The target is phosphohistidine phosphatase SixA from an unclassified Colwellia.

Target sequence: MRIFVMRHGQAQAMAPSDKGRELTAVGQGEAEIMAKKLVHQKEHFDAIFVSPYVRAQQTAKIVKNILATTTTLTTLEFITPEDSAQQMHNYIDVTFIDNAQANVLIVSHMPLVCYLVEEFTCGQHAPLFETASIAVIDYDISTAKGRLVSHTTPNSL

Starting minibinder: RSIRVEHKGITFLVGEPKEEGFNKLFEELKPLSEADRFQVMLEVVSQDNHEERVLFINLYQAQ

Predicted starting complex, target first:
């Protein structure tokens, strides 16, 4: 299967709550750039998982709309900034046990996105994520081993 | 070592987490709803043993 790990776009520095911080115009543009890149690569997702935080939700909605996909956004309460990468790994293994060829998108936050790449690559990679950057992992559910295929940023286009 | 999972007041016990024990668990999972089966399976893979996790997944996929 392929796992796409995406950090949300640039968000407001200040807001009444951290969970409610919204994307800036720059952050919206970053998400659009990355979504257009996914369209050019002809990427399709069987599932899109997203943090409940407003900035992650907004990022995932931009990607979904530009991909013009009917794939539902699934909100997961355990992919917030301070959550466990192991818990997400367990969730992926059980969810896709009968569909080991699935392509999935995970929209989350630093530092979790760094640890997600580390978890799925058996400790081989722990990259820092710029806003809206996407890491792609070829993950074999039957061996629980993955290989980092790419790590792309809006600025490296 | 054994794996113990409690779900909705029912205890699922994998006495030895290897082929016979896992195949016995799969028989116990069959009458459950899809949601209940998912929760039990999630608890089994959450036991922090990589080799048992891989074996469990591979045996389940071979059903």
């Amino acid at each position: 299967m392929r796992i796409f790990v995406m950090r949300h776009g640039q968000a407001q520095a200040m807001a009444p709550s951290d969970k409610g911080r919204e994307l800036t115009a720059v952050g919206q543009g970053e998400a659009e750039i990355m979504a257009k890149k996914l369209v050019h690569q002809k990427e399709h997702f069987d599932a899109i998982f997203v943090s409940p935080y407003v900035r992650a939700q907004q990022t995932a909605k931009i990607v979904k709309n530009i991909l013009a996909t009917t794939t539902t956004l699934t909100t997961l309460e355990f992919i917030t900034p301070e959550d466990s990468a192991q818990q997400m790994h367990n969730y992926i293994d059980v969810t896709f046990i009968d569909n080991a060829q699935a392509n999935v998108l995970i929209v989350s936050h630093m530092p979790l996105v760094c640890y997600l790449v580390e978890e799925f690559t058996c400790g081989q990679h722990a990259p820092l994520f710029e806003t809206a950057s996407i890491a792609v992992i070829d993950y074999d559910i039957s061996t629980a081993k993955g290989r980092l295929v790419s790590h792309t940023t809006p600025n490296s286009l | 070592r054994s794996i113990r999972v409690e779900h909705k007041g029912i205890t699922f016990l994998v006495g030895e987490p290897k082929e016979e024990g896992f195949n016995k668990l799969f028989e116990e999972l069959k009458p459950l709803s899809e949601a209940d089966r998912f929760q039990v399976m999630l608890e089994v893979v959450s036991q922090d043993n990589h080799e048992e996790r891989v074996l469990f997944i591979n045996l389940y996929q071979a059903q």

Every structure and outcome here is computed, not measured in an experiment.

## Design 1: N58M

The binder's Asn58, in helix 3, hydrogen-bonds to the backbone of target Ser142. For the N58M variant, predicted binding strength shrinks sharply, and the starting sequence remains the working design. No reliable bound pose emerges, probably because methionine cannot replace the amide's hydrogen bond.

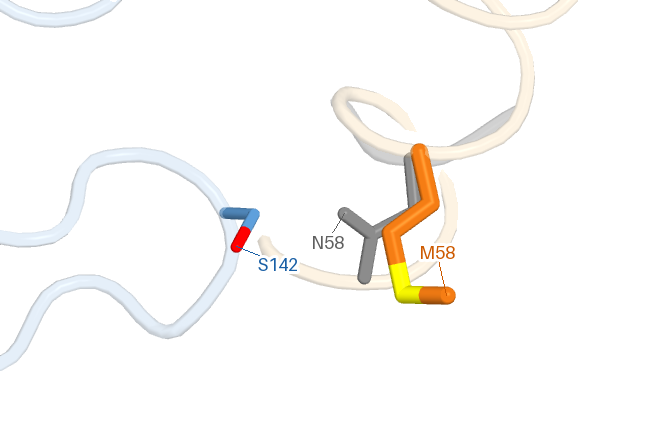
N58M beside target Ser142, with the old side chain gray, the new one orange and the target blue. Throughout, dashed lines are the polar contacts of just the one model drawn; some don't hold up in repeat predictions, and the text doesn't count them.

## Design 2: R53Y

Arg53, in binder helix 3, hydrogen-bonds to the target's Asn90 and His89 backbone and forms a salt bridge with its Asp93. In silico, the R53Y variant's affinity falls far below the working design's. Its placement is uncertain, and a neutral ring is presumably a poor substitute in this charged network.

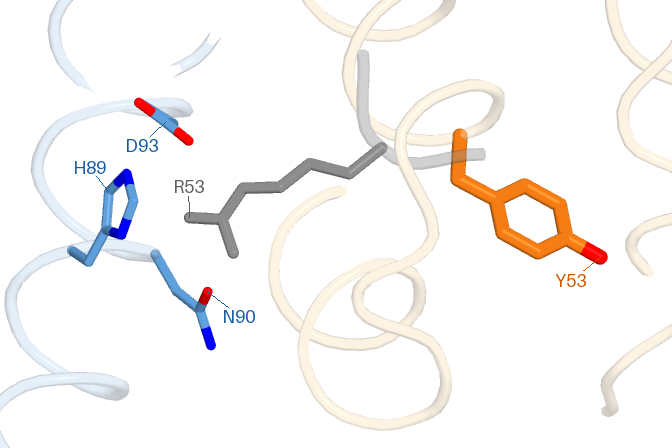
R53Y overlaid on the earlier pose, with target His89, Asn90 and Asp93.

## Design 3: Q61Y

Further along helix 3, Gln61 touches target Ile97 and hydrogen-bonds to its backbone. If Q61Y is made, the binder is expected to bind much worse. No dependable complex is predicted. Tyrosine may be too large and rigid to reproduce the backbone bond.

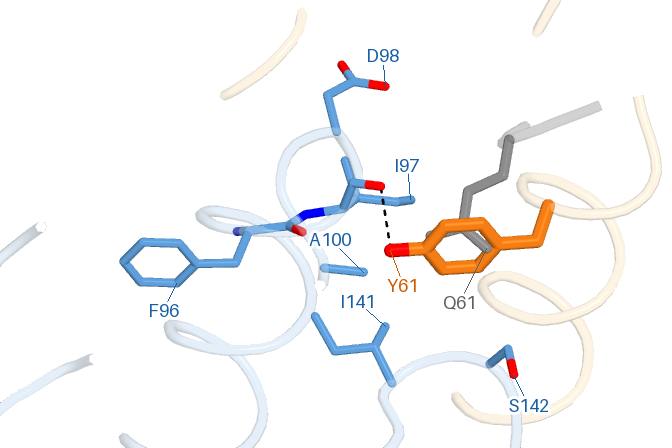
Q61Y with target residues including Ile97, Asp98 and Ile141.

## Design 4: I57V

The binder's Ile57, also in helix 3, rests against target Asp93 and Ile97. Following I57V, modelled binding is greatly reduced. The variant has no clear pose, but valine is a carbon shorter and may underfill this spot.

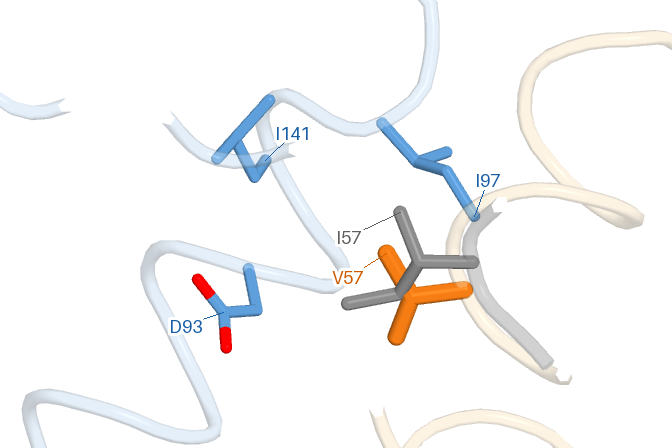
I57V overlaid on the earlier pose, with target Asp93, Ile97 and Ile141.

## Design 5: F38W

Phe38, in binder helix 2, lies against target Tyr91, Val94 and Thr95. The F38W form is predicted to grip about as tightly, and is not adopted. Tryptophan still meets Tyr91 and Val94 and now hydrogen-bonds to Thr95, suggesting that either aromatic ring can cover this patch.

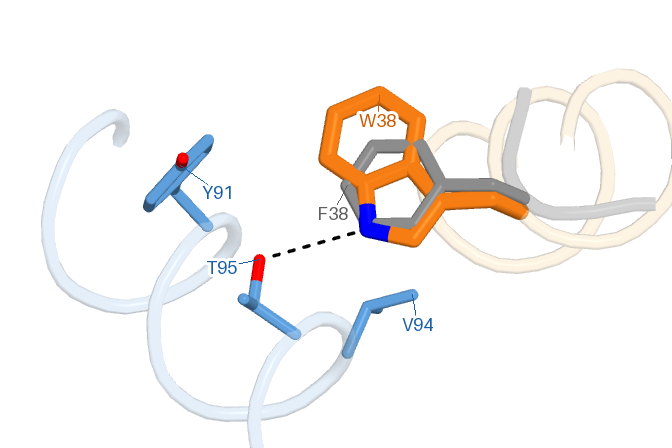
F38W with target Tyr91, Val94 and Thr95.

## Design 6: S46Y

Ser46, in binder helix 2, hydrogen-bonds to target Asn90. For the S46Y variant, computed binding strength drops steeply. Without a trustworthy pose, crowding around Asn90 by the much larger ring is only a plausible guess.

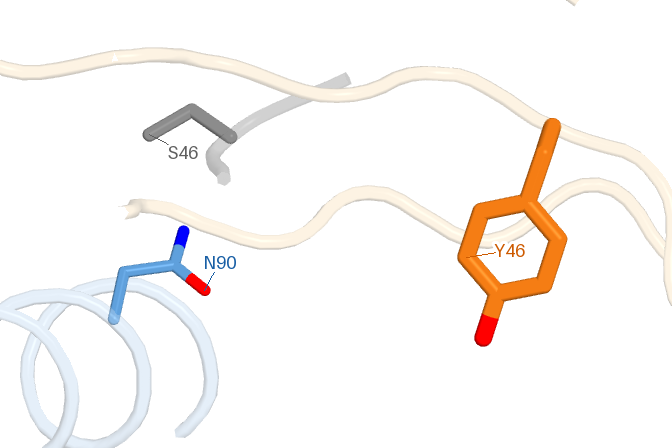
S46Y overlaid on the earlier pose, with target Asn90.

## Design 7: Y60H

Tyr60, in binder helix 3, leans on target Ile97. The Y60H variant's modelled affinity declines heavily, leaving the binding arrangement unclear. Smaller and more polar, histidine probably shields the greasy isoleucine less well.

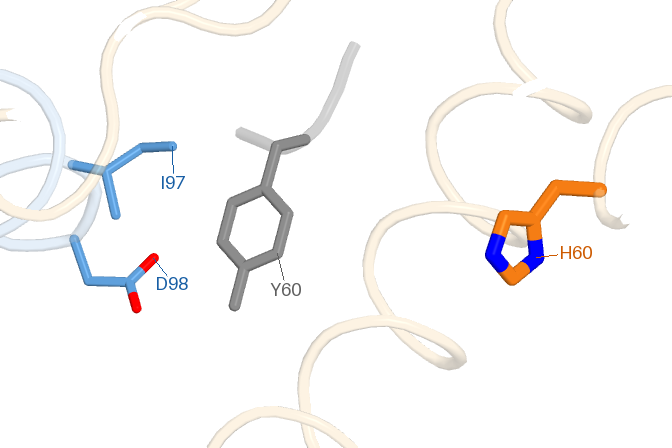
Y60H overlaid on the earlier pose, with target Ile97 and Asp98.

## Design 8: V45K/V54I

The binder's Val45, in helix 2, contacts target Asn90 and Val94, while its Val54, in helix 3, touches target Thr143. With V45K/V54I, the binder is predicted to bind far worse and cannot be placed with confidence. A charge beside nonpolar Val94 could be costly, but the effects of the two changes cannot be separated.

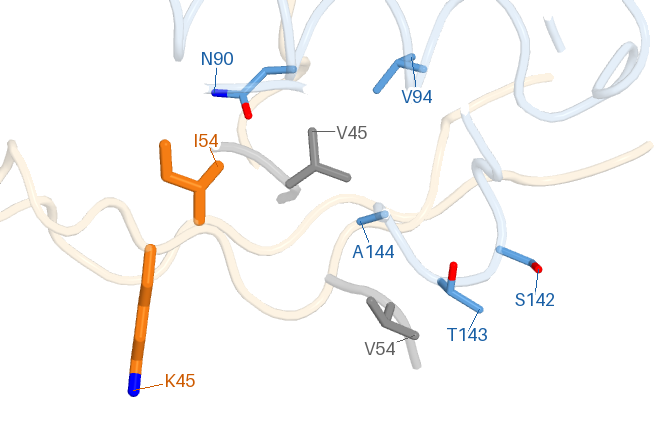
V45K/V54I overlaid on the earlier pose, with target residues including Asn90, Val94 and Thr143.

## Design 9: V54K

Here only binder Val54, the neighbour of target Thr143, changes. Following V54K, predicted binding is essentially unaltered, and valine stays. Lysine only grazes target Ser142 and Thr143, so close packing here seems dispensable.

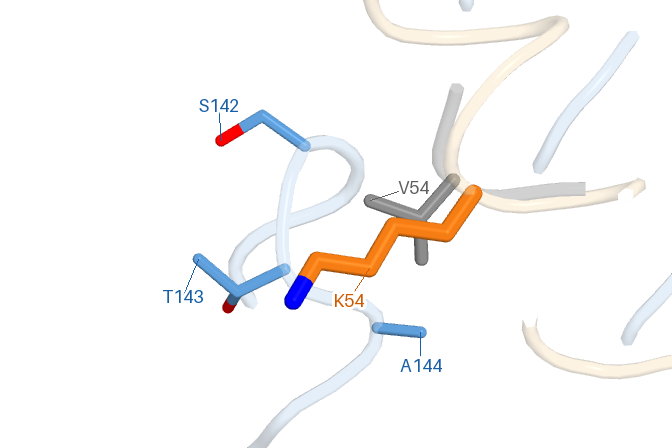
V54K with target Ser142, Thr143 and Ala144.

## Design 10: A35E/I57L

The binder's Ala35, in helix 2, has no lasting contact with the target, while its Ile57 meets target Asp93 and Ile97. The A35E/I57L form is predicted to grip more tightly and becomes the working design.

Leu57 keeps the same partners, and Glu35 finds no regular one. Elsewhere, binder Met41 loses target Ile97, and binder Leu42 loses target Val94. These contacts do not explain the gain, and neither change can be credited alone.

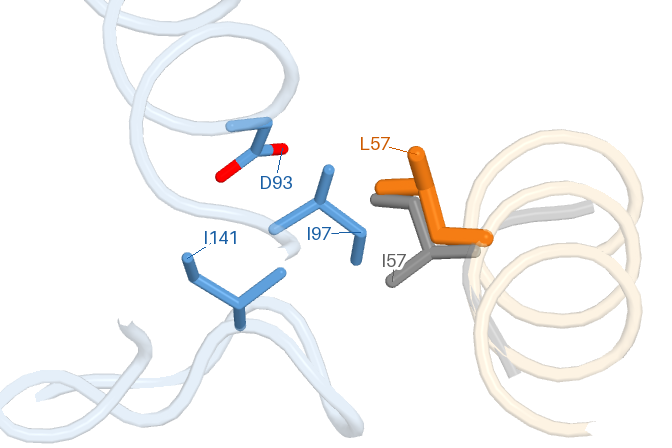
I57L with target Asp93, Ile97 and Ile141.

## Design 11: Q39E

Gln39, in binder helix 2, does not consistently touch the target. For the Q39E variant, predicted binding strength grows, and the change is kept. Glu39 has no stable partner either, but binder His50 gains contact with target Lys145, while binder Ser46 loses its bond to target Asn90. The benefit may be indirect, perhaps through the added negative charge.

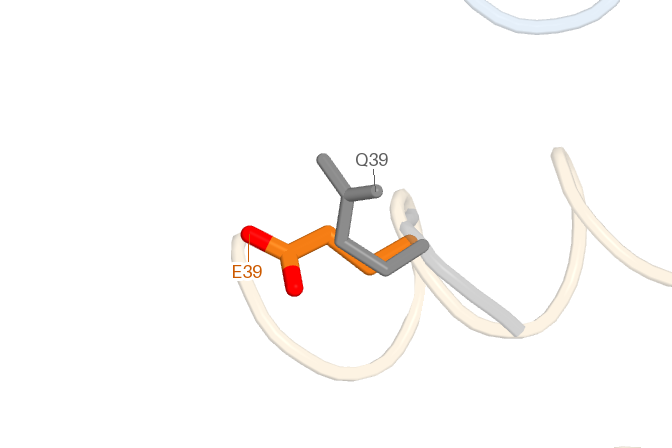
Q39E, with no target residue close enough to draw.

## Design 12: L42F/R53K

Leu42, in binder helix 2, touches target Asn90. Binder Arg53 lies against that same residue, hydrogen-bonds to it and pairs with target Asp93. In silico, the L42F/R53K variant's affinity declines, and both changes are dropped.

Phe42 also reaches target Tyr91, while Lys53 keeps the hydrogen bond and salt bridge but loses the packing. Arginine's broad, flat tip may fit better, although phenylalanine could equally be responsible.

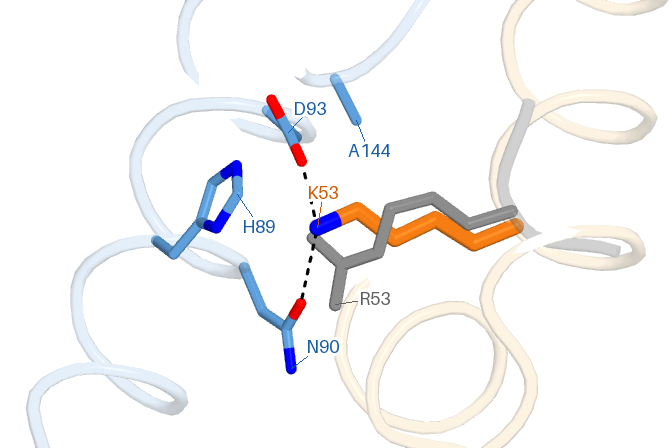
R53K with target His89, Asn90, Asp93 and Ala144.

## Design 13: L57I

Binder Leu57 now sits against target Asp93, Ile97 and Ile141. If L57I is made, the binder is expected to bind worse, so leucine stays.

Isoleucine misses Ile141, and binder His50 loses target Lys145. Those losses may outweigh the return of the contacts that binder Met41, Leu42 and Ser46 had given up.

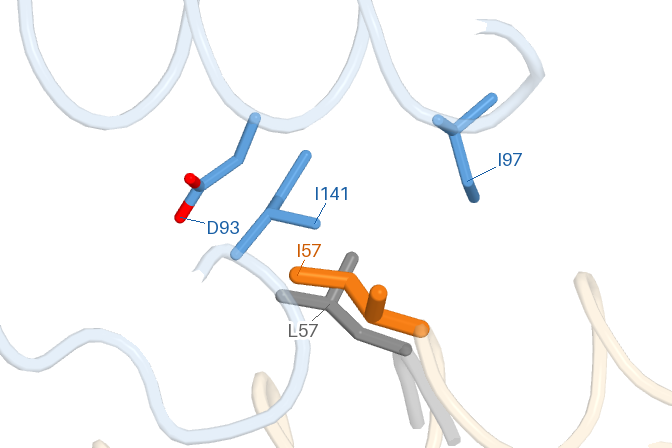
L57I with target Asp93, Ile97 and Ile141.

## Design 14: Q61D

In the working design, Gln61 rests on target Ile97. Following Q61D, computed binding is severely reduced, with no convincing pose. Aspartate may be too short, and unlike glutamine it cannot donate a side-chain hydrogen bond.

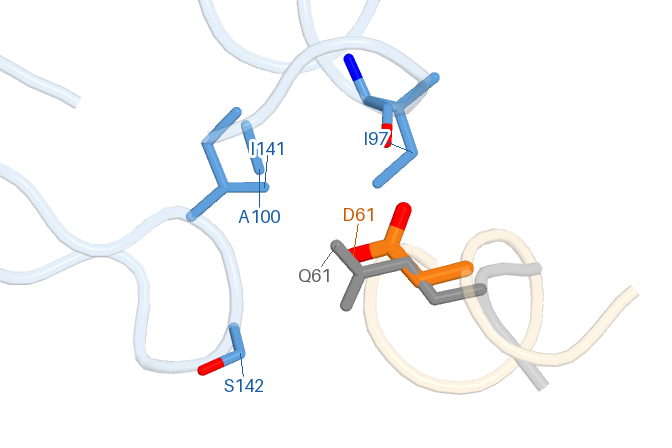
Q61D overlaid on the earlier pose, with target Ile97, Ala100, Ile141 and Ser142.

## Design 15: D48L

Asp48, in the binder loop between helices 2 and 3, starts out hydrogen-bonded to target Gln86 but by now has no persistent target contact. The D48L form is modelled to grip more tightly and is carried forward. Leucine makes no regular contact either, so the interface offers no direct explanation. An effect on the loop's shape is one possibility.

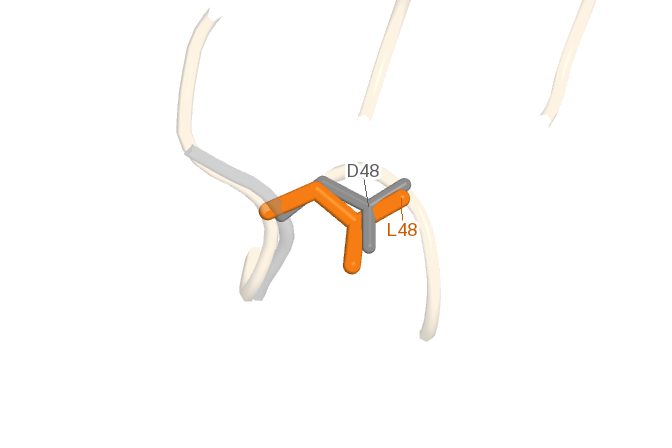
D48L, with no target residue near enough to show.

## Design 16: R53F

Binder Arg53 still hydrogen-bonds to target Asn90 and pairs with target Asp93. For the R53F variant, predicted binding strength shrinks drastically, and the pose is unresolved. Phenylalanine can supply neither interaction, which likely accounts for the loss.

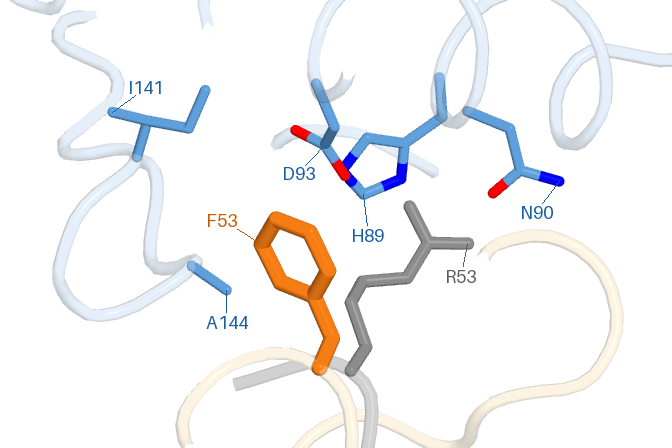
R53F with target residues including His89, Asn90 and Asp93.

## Design 17: L57I

Binder Leu57, still against target Asp93, Ile97 and Ile141, changes to isoleucine again, now with Leu48 present. In silico, the L57I variant's affinity improves, making it the working design.

This time isoleucine keeps Ile141 along with its other partners. Binder Met41 regains target Ile97, while binder Gln61 stops resting against it. Only D48L distinguishes this from design 13, which suggests that the loop influences how helix 3 sits on the target.

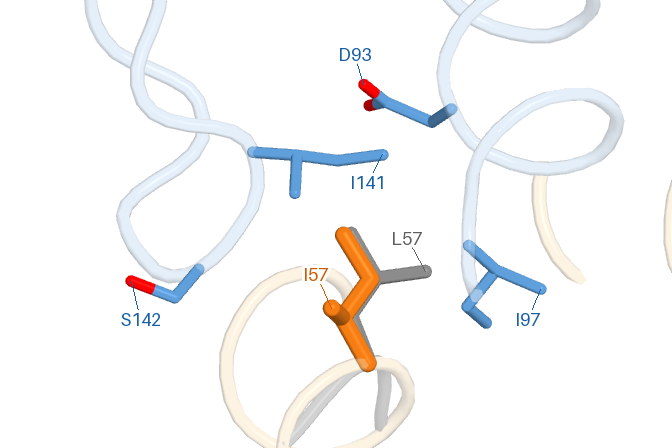
L57I with target Asp93, Ile97, Ile141 and Ser142.

## Design 18: R53S

Binder Arg53 lies against target Asn90, hydrogen-bonds to it and retains its salt bridge to target Asp93. If R53S is made, the binder is predicted to bind far worse, so arginine stays.

Serine, apparently too short, holds no lasting contact. Binder His50 loses its links to target Thr143 and Lys145, and binder Val54 also leaves Thr143. New contacts from binder Leu42 to target Tyr91 and Val94 evidently do not compensate.

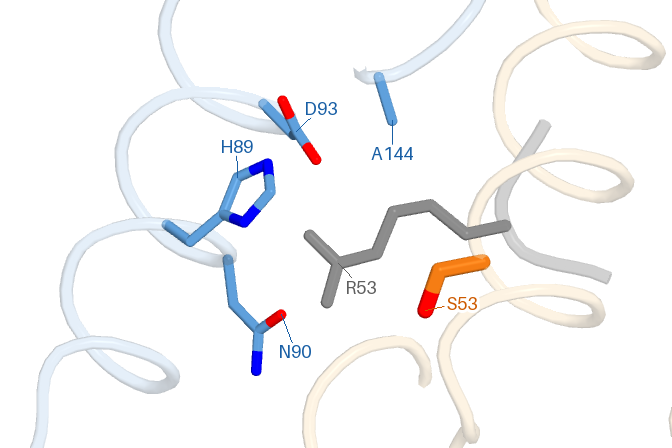
R53S with target His89, Asn90, Asp93 and Ala144.

## What this target wants

The best design overall is design 17, which carries A35E/Q39E/D48L and is predicted to bind far better than the start.

Final sequence: RSIRVEHKGITFLVGEPKEEGFNKLFEELKPLSEEDRFEVMLEVVSQLNHEERVLFINLYQAQ

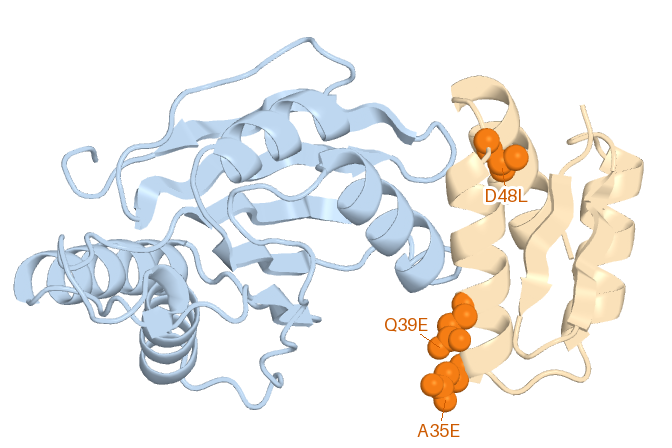
The final complex, with the target pale blue, the binder pale orange and the side chains changed by A35E/Q39E/D48L as orange spheres.

The predictions favor a binder with nonpolar cover for the target's Tyr91, Val94 and Ile97, supplied by Phe38, Met41 and Val45 on helix 2 and by Phe56, Ile57 and Tyr60 on helix 3. Position 38 also accepts tryptophan. Position 57 takes isoleucine or leucine depending on the surrounding sequence, and in direct comparisons the preferred design reaches target Ile141.

They also favor specific polar anchors on the binder. Arg53 engages target Asn90 and Asp93, and Tyr60 hydrogen-bonds to target Asp98. His50, Asn58 and Gln61 bond to the target backbone at Thr143, Ser142 and Ile97, respectively.

The predictions argue against aromatics or serine at binder position 53, valine at 57, methionine at 58, histidine at 60, tyrosine at 46, and tyrosine or aspartate at 61. None of the retained changes touches the target consistently, so the favored approach is to preserve the anchors and explore the positions around them.